What a nanobody needs to bind an acyl-CoA synthetase

The target is acyl-CoA synthetase (AMP-forming)/AMP-acid ligase II from Parvibacter caecicola.

Target sequence: MTYLEEDAQRHPEKCAVEEESRSCSYGELLQLSRCVGSALAAAGARGRAVMVFMEKGIDALAVMMGALQAGAFYVPVDPHIPAERLTLIAGVLEDPIVVVSEETAGLANEAMGGGFC

Starting nanobody, numbered sequentially along the chain: QVQLVESGGSLVQPGGSLRLSCAASGRPSSIFAMGWFRQAPGKEREFVAAIRLKTGSTNYADSAKGRFTLSRDNTKNTVYLQMNSLKPDDTAVYYCAANPFLIILGGKPIFFYWGQGTQVTVSS

In silico complex, binder last:
């Protein structure tokens, strides 16, 4: 596997065929996770819960990785959860940091109030 | 991967108007929200206004309501902050910010893509 990493830099056919989208996704994932982590750290996220209220995928994974980088812990929430259940979870988490996507912003605004546009 | 370039900062007299622009490049189609923050000397950076790019929905800080208007050019991945009735207290560096998803703490958005800022000075 050592020479595979060197070949991936020059000969992407193995990475491209089996890991093509994963390699592009991996680089994008790392960059995004560091951006999230830096912003969360600057906002004082250490020791706080980060509610990840978004569809599974690269963005959600980047948020979870960024939360760990900032010394926070993450709580993934089903993007299709009923609004009442979402409100209860937010109450238990003692003013969590909430991350939403386009698909979940509406429900988050309904369940937890303004600030989600 | 997203770069934000502000422009339009200038010296203006009290009561005057100024239009700031922020152009997004890199991966602008993945941007969920854009906004403006400002930082006066010796003060913390404060929220001014934000817009949700898909819906055009806007949110303004109390200090901006009625005087500032945030809009989006739907063809150029650019947002504009029209500032009217400017006061000396509006003097600050204005920063454009953007996120591909919304991060909220205590009802306030946290952004992680930032521009370099543009200076607005309101002075007689």
């Amino acid at each position: 596997m050592t020479y595979l990493e060197e070949d991936a830099q020059r000969h992407p056919e193995k990475c491209a065929v089996e890991e093509e989208s994963r390699s592009c996704s991996y680089g994008e994932l790392l960059q995004l996770s560091r951006c999230v982590g830096s912003a969360l750290a600057a906002a004082g996220a250490r020791g706080r819960a980060v509610m990840v209220f978004m569809e599974k995928g690269i963005d959600a994974l980047a948020v979870m990785m960024g939360a760990l980088q900032a010394g926070a812990f993450y709580v993934p929430v089903d993007p299709h959860i009923p609004a009442e259940r979402l409100t209860l979870i937010a109450g238990v988490l003692e003013d969590p940091i909430v991350v939403v996507s386009e698909e979940t912003a509406g429900l988050a605004n309904e369940a937890m109030g303004g600030g989600f546009c | 991967q997203v770069q934000l370039v502000e422009s339009g900062g200038s010296l203006v007299q009290p009561g005057g108007s100024l239009r700031l622009s922020c152009a997004a490049s890199g991966r602008p189609s993945s941007i969920f929200a854009m906004g403006w923050f400002r930082q006066a000397p010796g003060k913390e950076r404060e929220f001014v206004a934000a817009i949700r790019l898909k819906t055009g929905s806007t949110n303004y800080a109390d200090s901006a309501k009625g005087r500032f208007t945030l809009s989006r050019d739907n063809t150029k991945n650019t947002v504009y902050l029209q500032m009217n009735s400017l006061k000396p207290d509006d003097t600050a560096v204005y920063y454009c910010a953007a996120n591909p998803f919304l991060i909220i703490l205590g009802g306030k958005p946290i952004f992680f893509y930032w521009g370099q800022g543009t200076q607005v000075t309101v002075s007689s």

All structures here are computer models, and every effect on binding is predicted from them rather than measured.

With the starting nanobody as our template, what happens if we make the swaps F101→G and L102→M in CDR3?

Prediction: The pair is predicted to be tolerated, with no real gain, so the template stays. Binder F101 fills a mostly hydrophobic pocket formed by target L32, V36, M54, D59, V63 and V99. Glycine keeps only a backbone hydrogen bond to D59, but the pose shifts and M102 leaves target V100 and F116 to enter the pocket. Binder I103 takes over the backbone bond to V100, while binder I104 loses its bond to target V98. Refilling the pocket probably compensates for the missing ring.

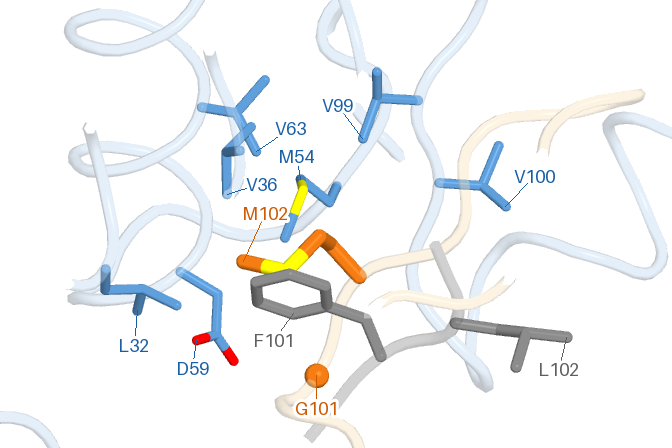
F101→G and L102→M near target L32, V36, D59 and V100, with the old binder laid onto the new pose, old side chains in gray, new ones in orange and target residues in blue. Throughout, dashed lines are the polar contacts of just the one model drawn; the discussion ignores those that don't recur across predictions.

What about a larger, aromatic side chain further along CDR3, L105→Y?

Prediction: This swap is predicted to improve binding, and the mutant becomes the template. Leucine touches only target I97. Tyrosine keeps that contact, reaches target A43 and R48, and hydrogen-bonds to R48. A broad ring plausibly suits this mixture of aliphatic surface and arginine side chain.

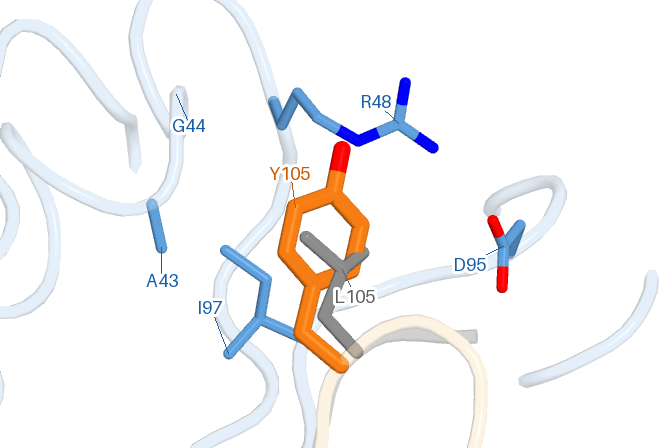
L105→Y among target A43, R48 and I97.

How does CDR2 respond to I51→F together with K54→H?

Prediction: The mutant is expected to reduce affinity and is set aside. Binder I51 grazes target F116, whereas phenylalanine finds no lasting contact. Histidine lies against target E102 as lysine does, but is mostly uncharged and may attract it less. Either swap could be responsible.

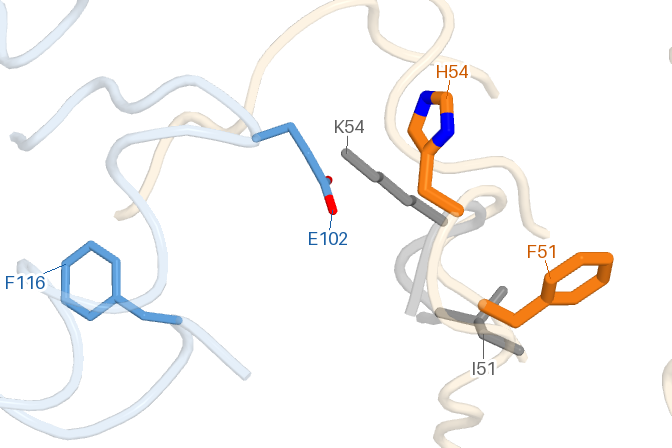
I51→F and K54→H beside target E102 and F116.

Suppose we combine R27→H in CDR1 with I104→G in CDR3. What follows?

Prediction: The combination is predicted to be severely damaging, and we keep the template. There, binder R27 forms a salt bridge with target E28, while binder I104 bonds backbone to backbone with target V98 and rests on G115 and F116. The mutant cannot be placed reliably on the target, so its contacts are unknown. A lost charge and a more flexible loop are possible causes.

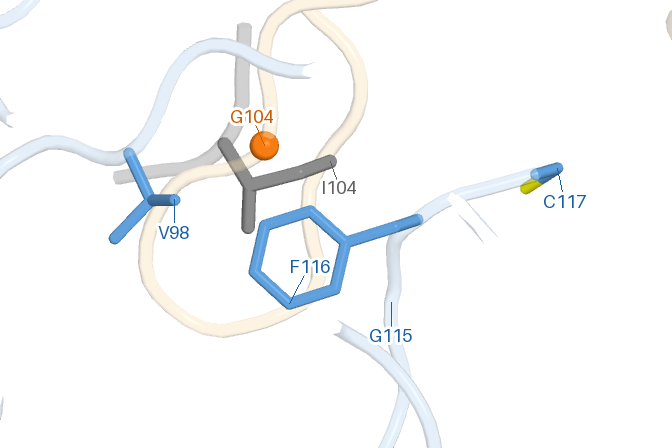
I104→G with target V98, G115, F116 and C117.

And if I104→R is the only swap?

Prediction: It is predicted to impair binding, so the template keeps isoleucine. Arginine preserves the backbone bond to target V98 and the packing against G115 and F116, so the contacts do not explain the loss.

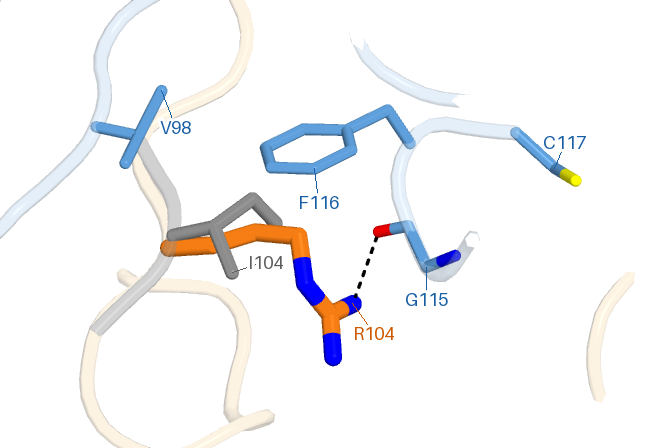
I104→R with target V98, G115, F116 and C117.

What do you expect from T55→D and N59→T in CDR2, joined by Y113→Q in CDR3?

Prediction: Together they are expected to reduce affinity, and none is kept. Binder T55 and N59 only brush target E102 and C117, respectively, and their replacements make no stable contact. Binder Y113 skims target L32 and C35, while glutamine skims only the leucine. Such faint contacts offer little explanation.

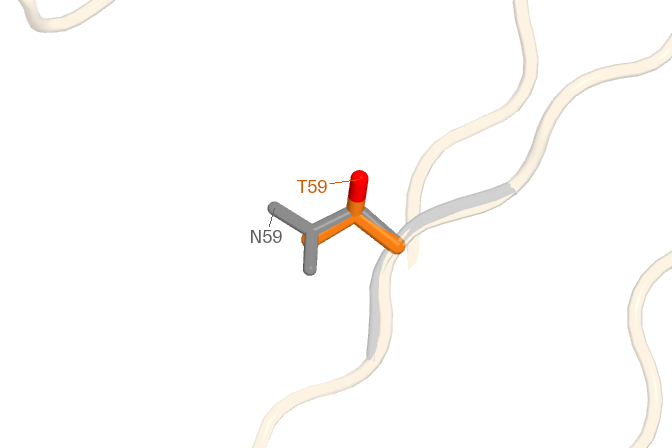
N59→T, with the old binder laid onto the new pose and no target residue near enough to draw.

What if R27→L removes a charge from CDR1 while L102→T adds a hydroxyl to CDR3?

Prediction: This mutant is predicted to impair binding, leaving the template in place. L27 loses the salt bridge to target E28. T102 retains the backbone bond to target V100 but gives up leucine's packing on V100 and F116. The pose also shifts, moving binder I103 from target V99 to L40 and I97. Lost charge pairing and lost hydrophobic cover may both contribute.

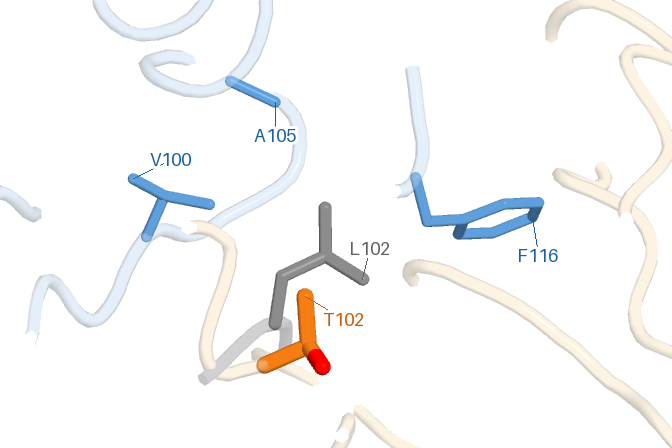
L102→T near target V100, A105 and F116.

Does removing a methyl group from CDR2, with T55→S, make a difference?

Prediction: The swap is predicted to be neutral and is not adopted. Threonine's glancing contact with target E102 disappears, as does the packing of binder Q1 on target Q31. Neither seems to contribute much.

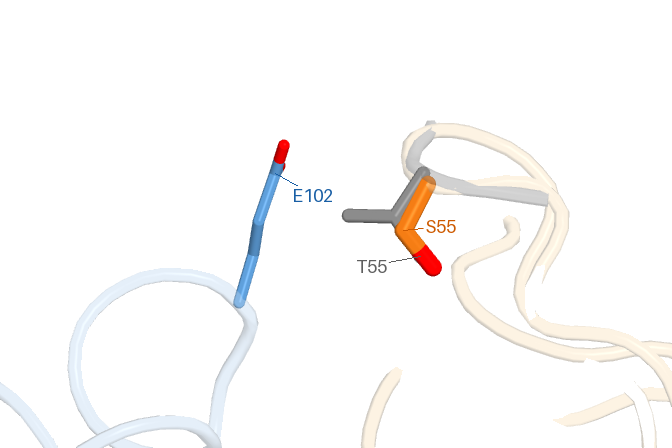
T55→S beside target E102.

What happens when I104→R is paired with F112→I, also in CDR3?

Prediction: The pair is predicted to be advantageous, and both swaps enter the template. R104 keeps isoleucine's contacts and adds a hydrogen bond to the backbone of target G114. Binder F112 lies on target L32, C35 and V36, whereas I112 covers C35, V36 and A39, further along the same helix. Binder Y113 also settles against C35.

Because I104→R alone is unfavorable on the same template, F112→I makes the difference, at least alongside arginine. The smaller, branched side chain may fit this helix more closely.

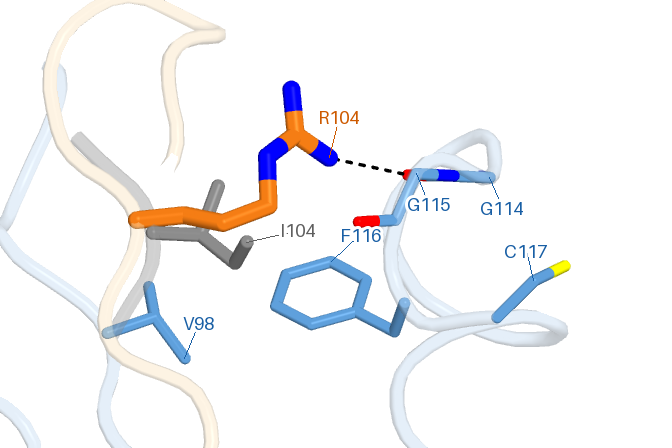
I104→R with target V98, G114, G115 and F116.

Now consider two new charges, F32→K in CDR1 and Y113→D in CDR3. Which way does binding move?

Prediction: The swaps are predicted to be damaging and are dropped. Binder F32 covers target S101, E102 and A105, but lysine scarcely reaches E102. Aspartate loses tyrosine's contact with target C35. A new hydrogen bond from binder R104 to the backbone of target M112 apparently fails to repay the lost packing.

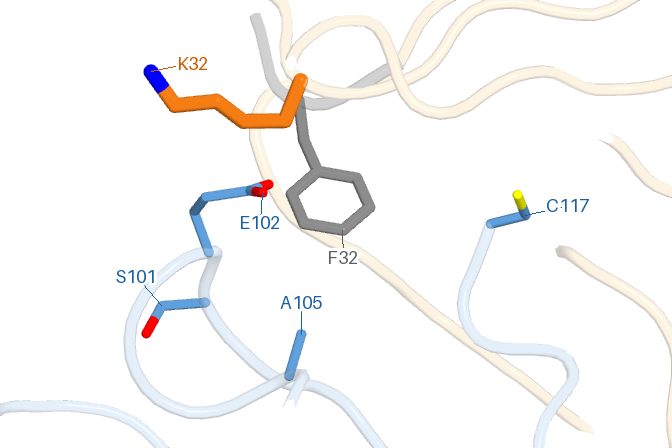
F32→K near target S101, E102 and A105.

How do the CDR3 swaps R104→L and G106→D fare?

Prediction: Affinity is expected to stay about level, and the template stands. Leucine loses the hydrogen bond to target G114 but keeps the backbone bond to V98 and the packing on G115 and F116. Where glycine grazes target D95, aspartate forms a salt bridge with target R48 but also sits close to the negative charge of D95. Attraction and repulsion may roughly cancel.

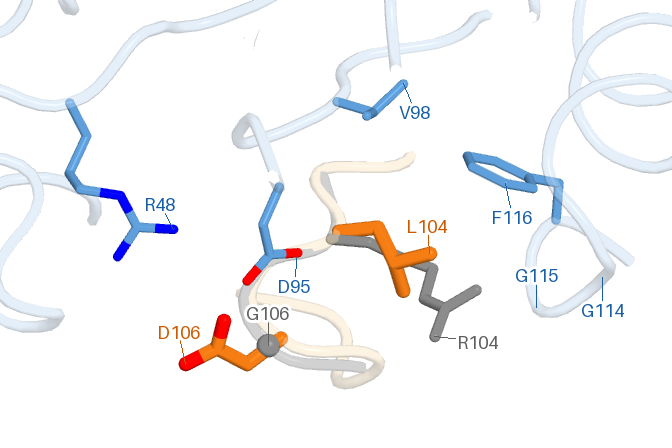
R104→L and G106→D with target R48, D95, V98 and F116.

What would R27→G in CDR1 and R104→P in CDR3 do together?

Prediction: They are expected to reduce affinity sharply, and neither is retained. Glycine loses the salt bridge to target E28 and a hydrogen bond to the backbone of target S23. Proline has no amide hydrogen to donate, and it gives up the bonds to target V98 and G114 and the packing on G115 and F116, touching I97 instead. The pose shifts, and binder Y105 parts from target R48. Proline probably disturbs this whole stretch of CDR3, though its effect cannot be separated from glycine's.

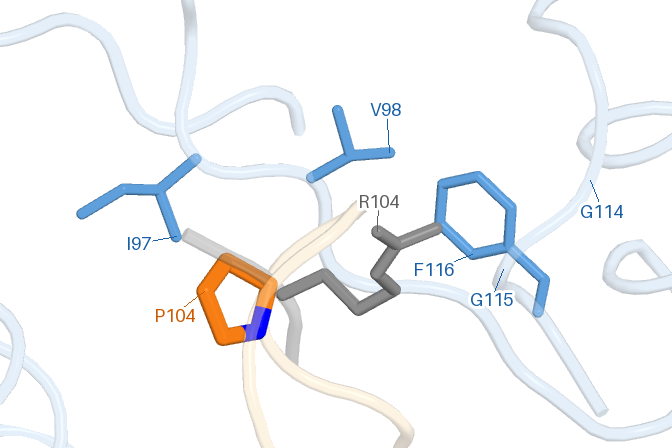
R104→P near target I97, V98, G114 and F116.

Take F32→L and A33→E in CDR1, with R52→N in CDR2. What is your guess?

Prediction: This mutant is expected to enhance affinity and becomes the template. Binder L32 keeps only E102 among phenylalanine's target contacts, and position 33 has no persistent contact before or after. N52 exchanges arginine's salt bridge with target E102 for packing on target C117 and a hydrogen bond to its backbone. Binder S57 joins it against C117, while binder R104 loses its bond to target G114 and binder Y105 leaves target A43. A closer fit around C117 may outweigh these losses, but no single swap can take the credit.

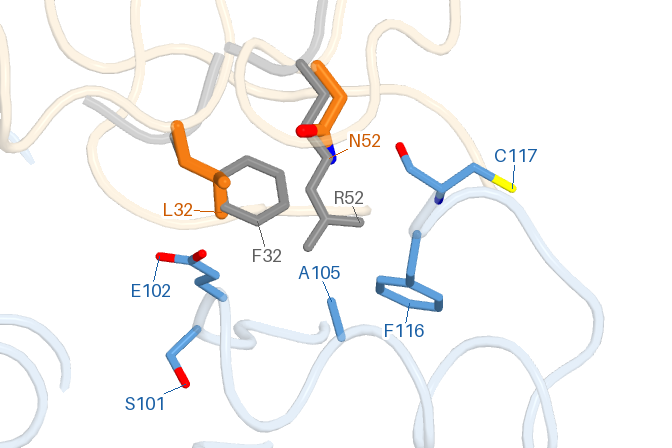
F32→L and R52→N with target S101, E102, A105 and C117.

From here, what comes of L32→K in CDR1 with Y105→L and I112→Y in CDR3?

Prediction: The trio is predicted to impair binding greatly and is discarded. Binder position 32 leaves target E102 to form a salt bridge with D59, part of the pocket around binder F101, and F101 loses contact with target M54. L105 touches target R48 and I97 without tyrosine's hydrogen bond. Y112 keeps target C35 and A39 but trades V36 for S38. Several small disturbances to the hydrophobic packing may be adding up.

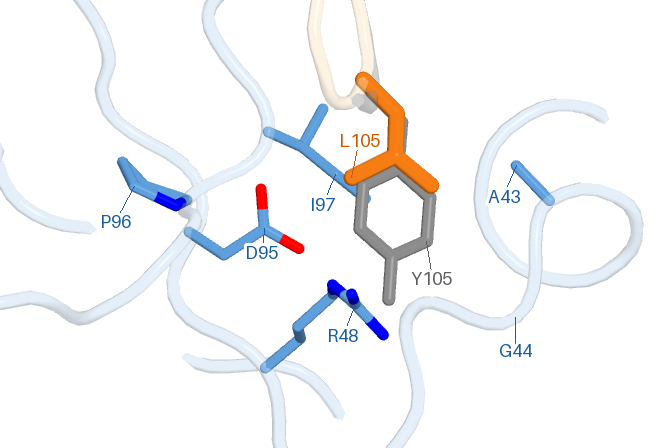
Y105→L among target A43, R48 and I97.

What about the close substitutions L32→I in CDR1 and Y105→F in CDR3?

Prediction: These are predicted to be tolerated, without displacing the template. Isoleucine rests on target E102 as leucine does. Phenylalanine lies against target R48 and I97 but lacks the hydroxyl that bonds to R48, which suggests that the ring matters more than that bond. The salt bridge from binder R27 to target E28 also disappears, so it may not be essential either.

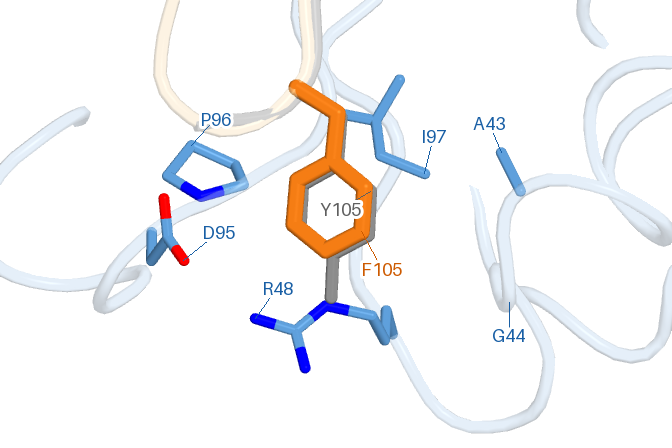
Y105→F among target A43, R48 and I97.

How does L32→K in CDR1 behave alongside L102→F in CDR3?

Prediction: Little change in affinity is expected, so we stay with the template. Here lysine remains on target E102 and adds a salt bridge to it. F102 keeps the backbone bond and packing at target V100 but exchanges F116 for S101 and E102, and binder S57 loses target C117. The gains and losses appear to balance.

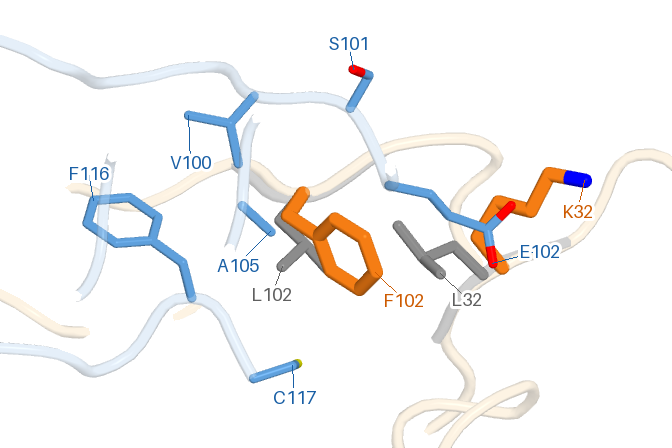
L32→K and L102→F with target V100, S101, E102 and F116.

And if L102→F comes with Y105→V and I110→Y, all within CDR3?

Prediction: The set is predicted to be damaging and is not carried forward. F102 preserves leucine's contacts and adds target A105. V105 touches target I97 but loses the bond to R48, while Y110 lies on target A42 and A43 instead of A39 and A43. Since L102→F is tolerated in the preceding mutant, suspicion falls on the other swaps, though neither is tested alone.

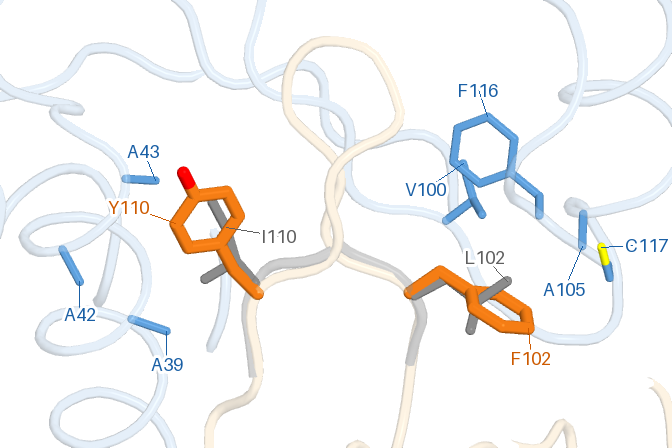
L102→F and I110→Y with target A39, A42, A43, V100 and F116.

Where do N52→W in CDR2 and R104→Y and Y105→N in CDR3 take us?

Prediction: They are expected to reduce affinity substantially, and the template is unchanged. Tryptophan touches target E102 and C117 but loses the hydrogen bond to C117, and binder S57 loses its contact there. Y104 keeps the backbone pairing with target V98 and bonds to the backbone of C117 instead of G115. N105 retains contact with target I97 and the bond to R48, and adds a bond to the backbone of A43. These contacts do not readily explain so large a drop, although extra bulk at binder position 52 and the missing ring at 105 are candidates.

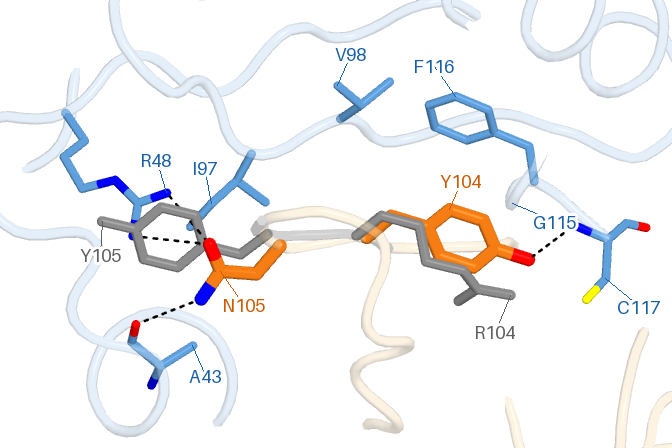
R104→Y and Y105→N with target A43, R48, V98 and C117.

The best design overall is the template carrying F32→L, A33→E, R52→N, I104→R, L105→Y and F112→I. It is predicted to bind far better than the starting nanobody, and its interface is modelled with confidence.

Final sequence: QVQLVESGGSLVQPGGSLRLSCAASGRPSSILEMGWFRQAPGKEREFVAAINLKTGSTNYADSAKGRFTLSRDNTKNTVYLQMNSLKPDDTAVYYCAANPFLIRYGGKPIFIYWGQGTQVTVSS

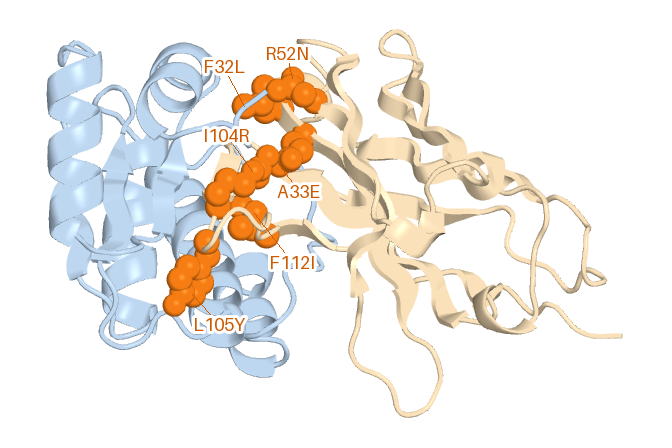
The whole final complex, with the target in pale blue, the binder in pale orange and side chains that differ from the start as orange spheres.

So what does this target want from a binder? The predictions favor an interface carried by CDR3, with the backbone at binder positions 102 and 104 paired to the target strand at V100 and V98. They favor a hydrophobic side chain, here F101, in the pocket around target V36, M54 and V63, and a sizeable nonpolar one at binder position 102. An aromatic ring at 105 suits target R48 and I97, while isoleucines at 110 and 112 suit the target helix from C35 to A43. Arginine at 104 is favored only in company with I112, and leucine also appears acceptable there.

Around the edges, the favored design sets binder R27 beside target E28, binder L32 and K54 against target E102, binder N52 against target C117, and binder Y113 on target C35. Although the evidence comes mostly from combined swaps, the predictions argue against glycine or proline at binder position 104, threonine at 102, nonaromatic residues at 105, and bulky rings at 52, 110 or 112. They give little reason to sacrifice good packing merely to add a salt bridge or hydrogen bond.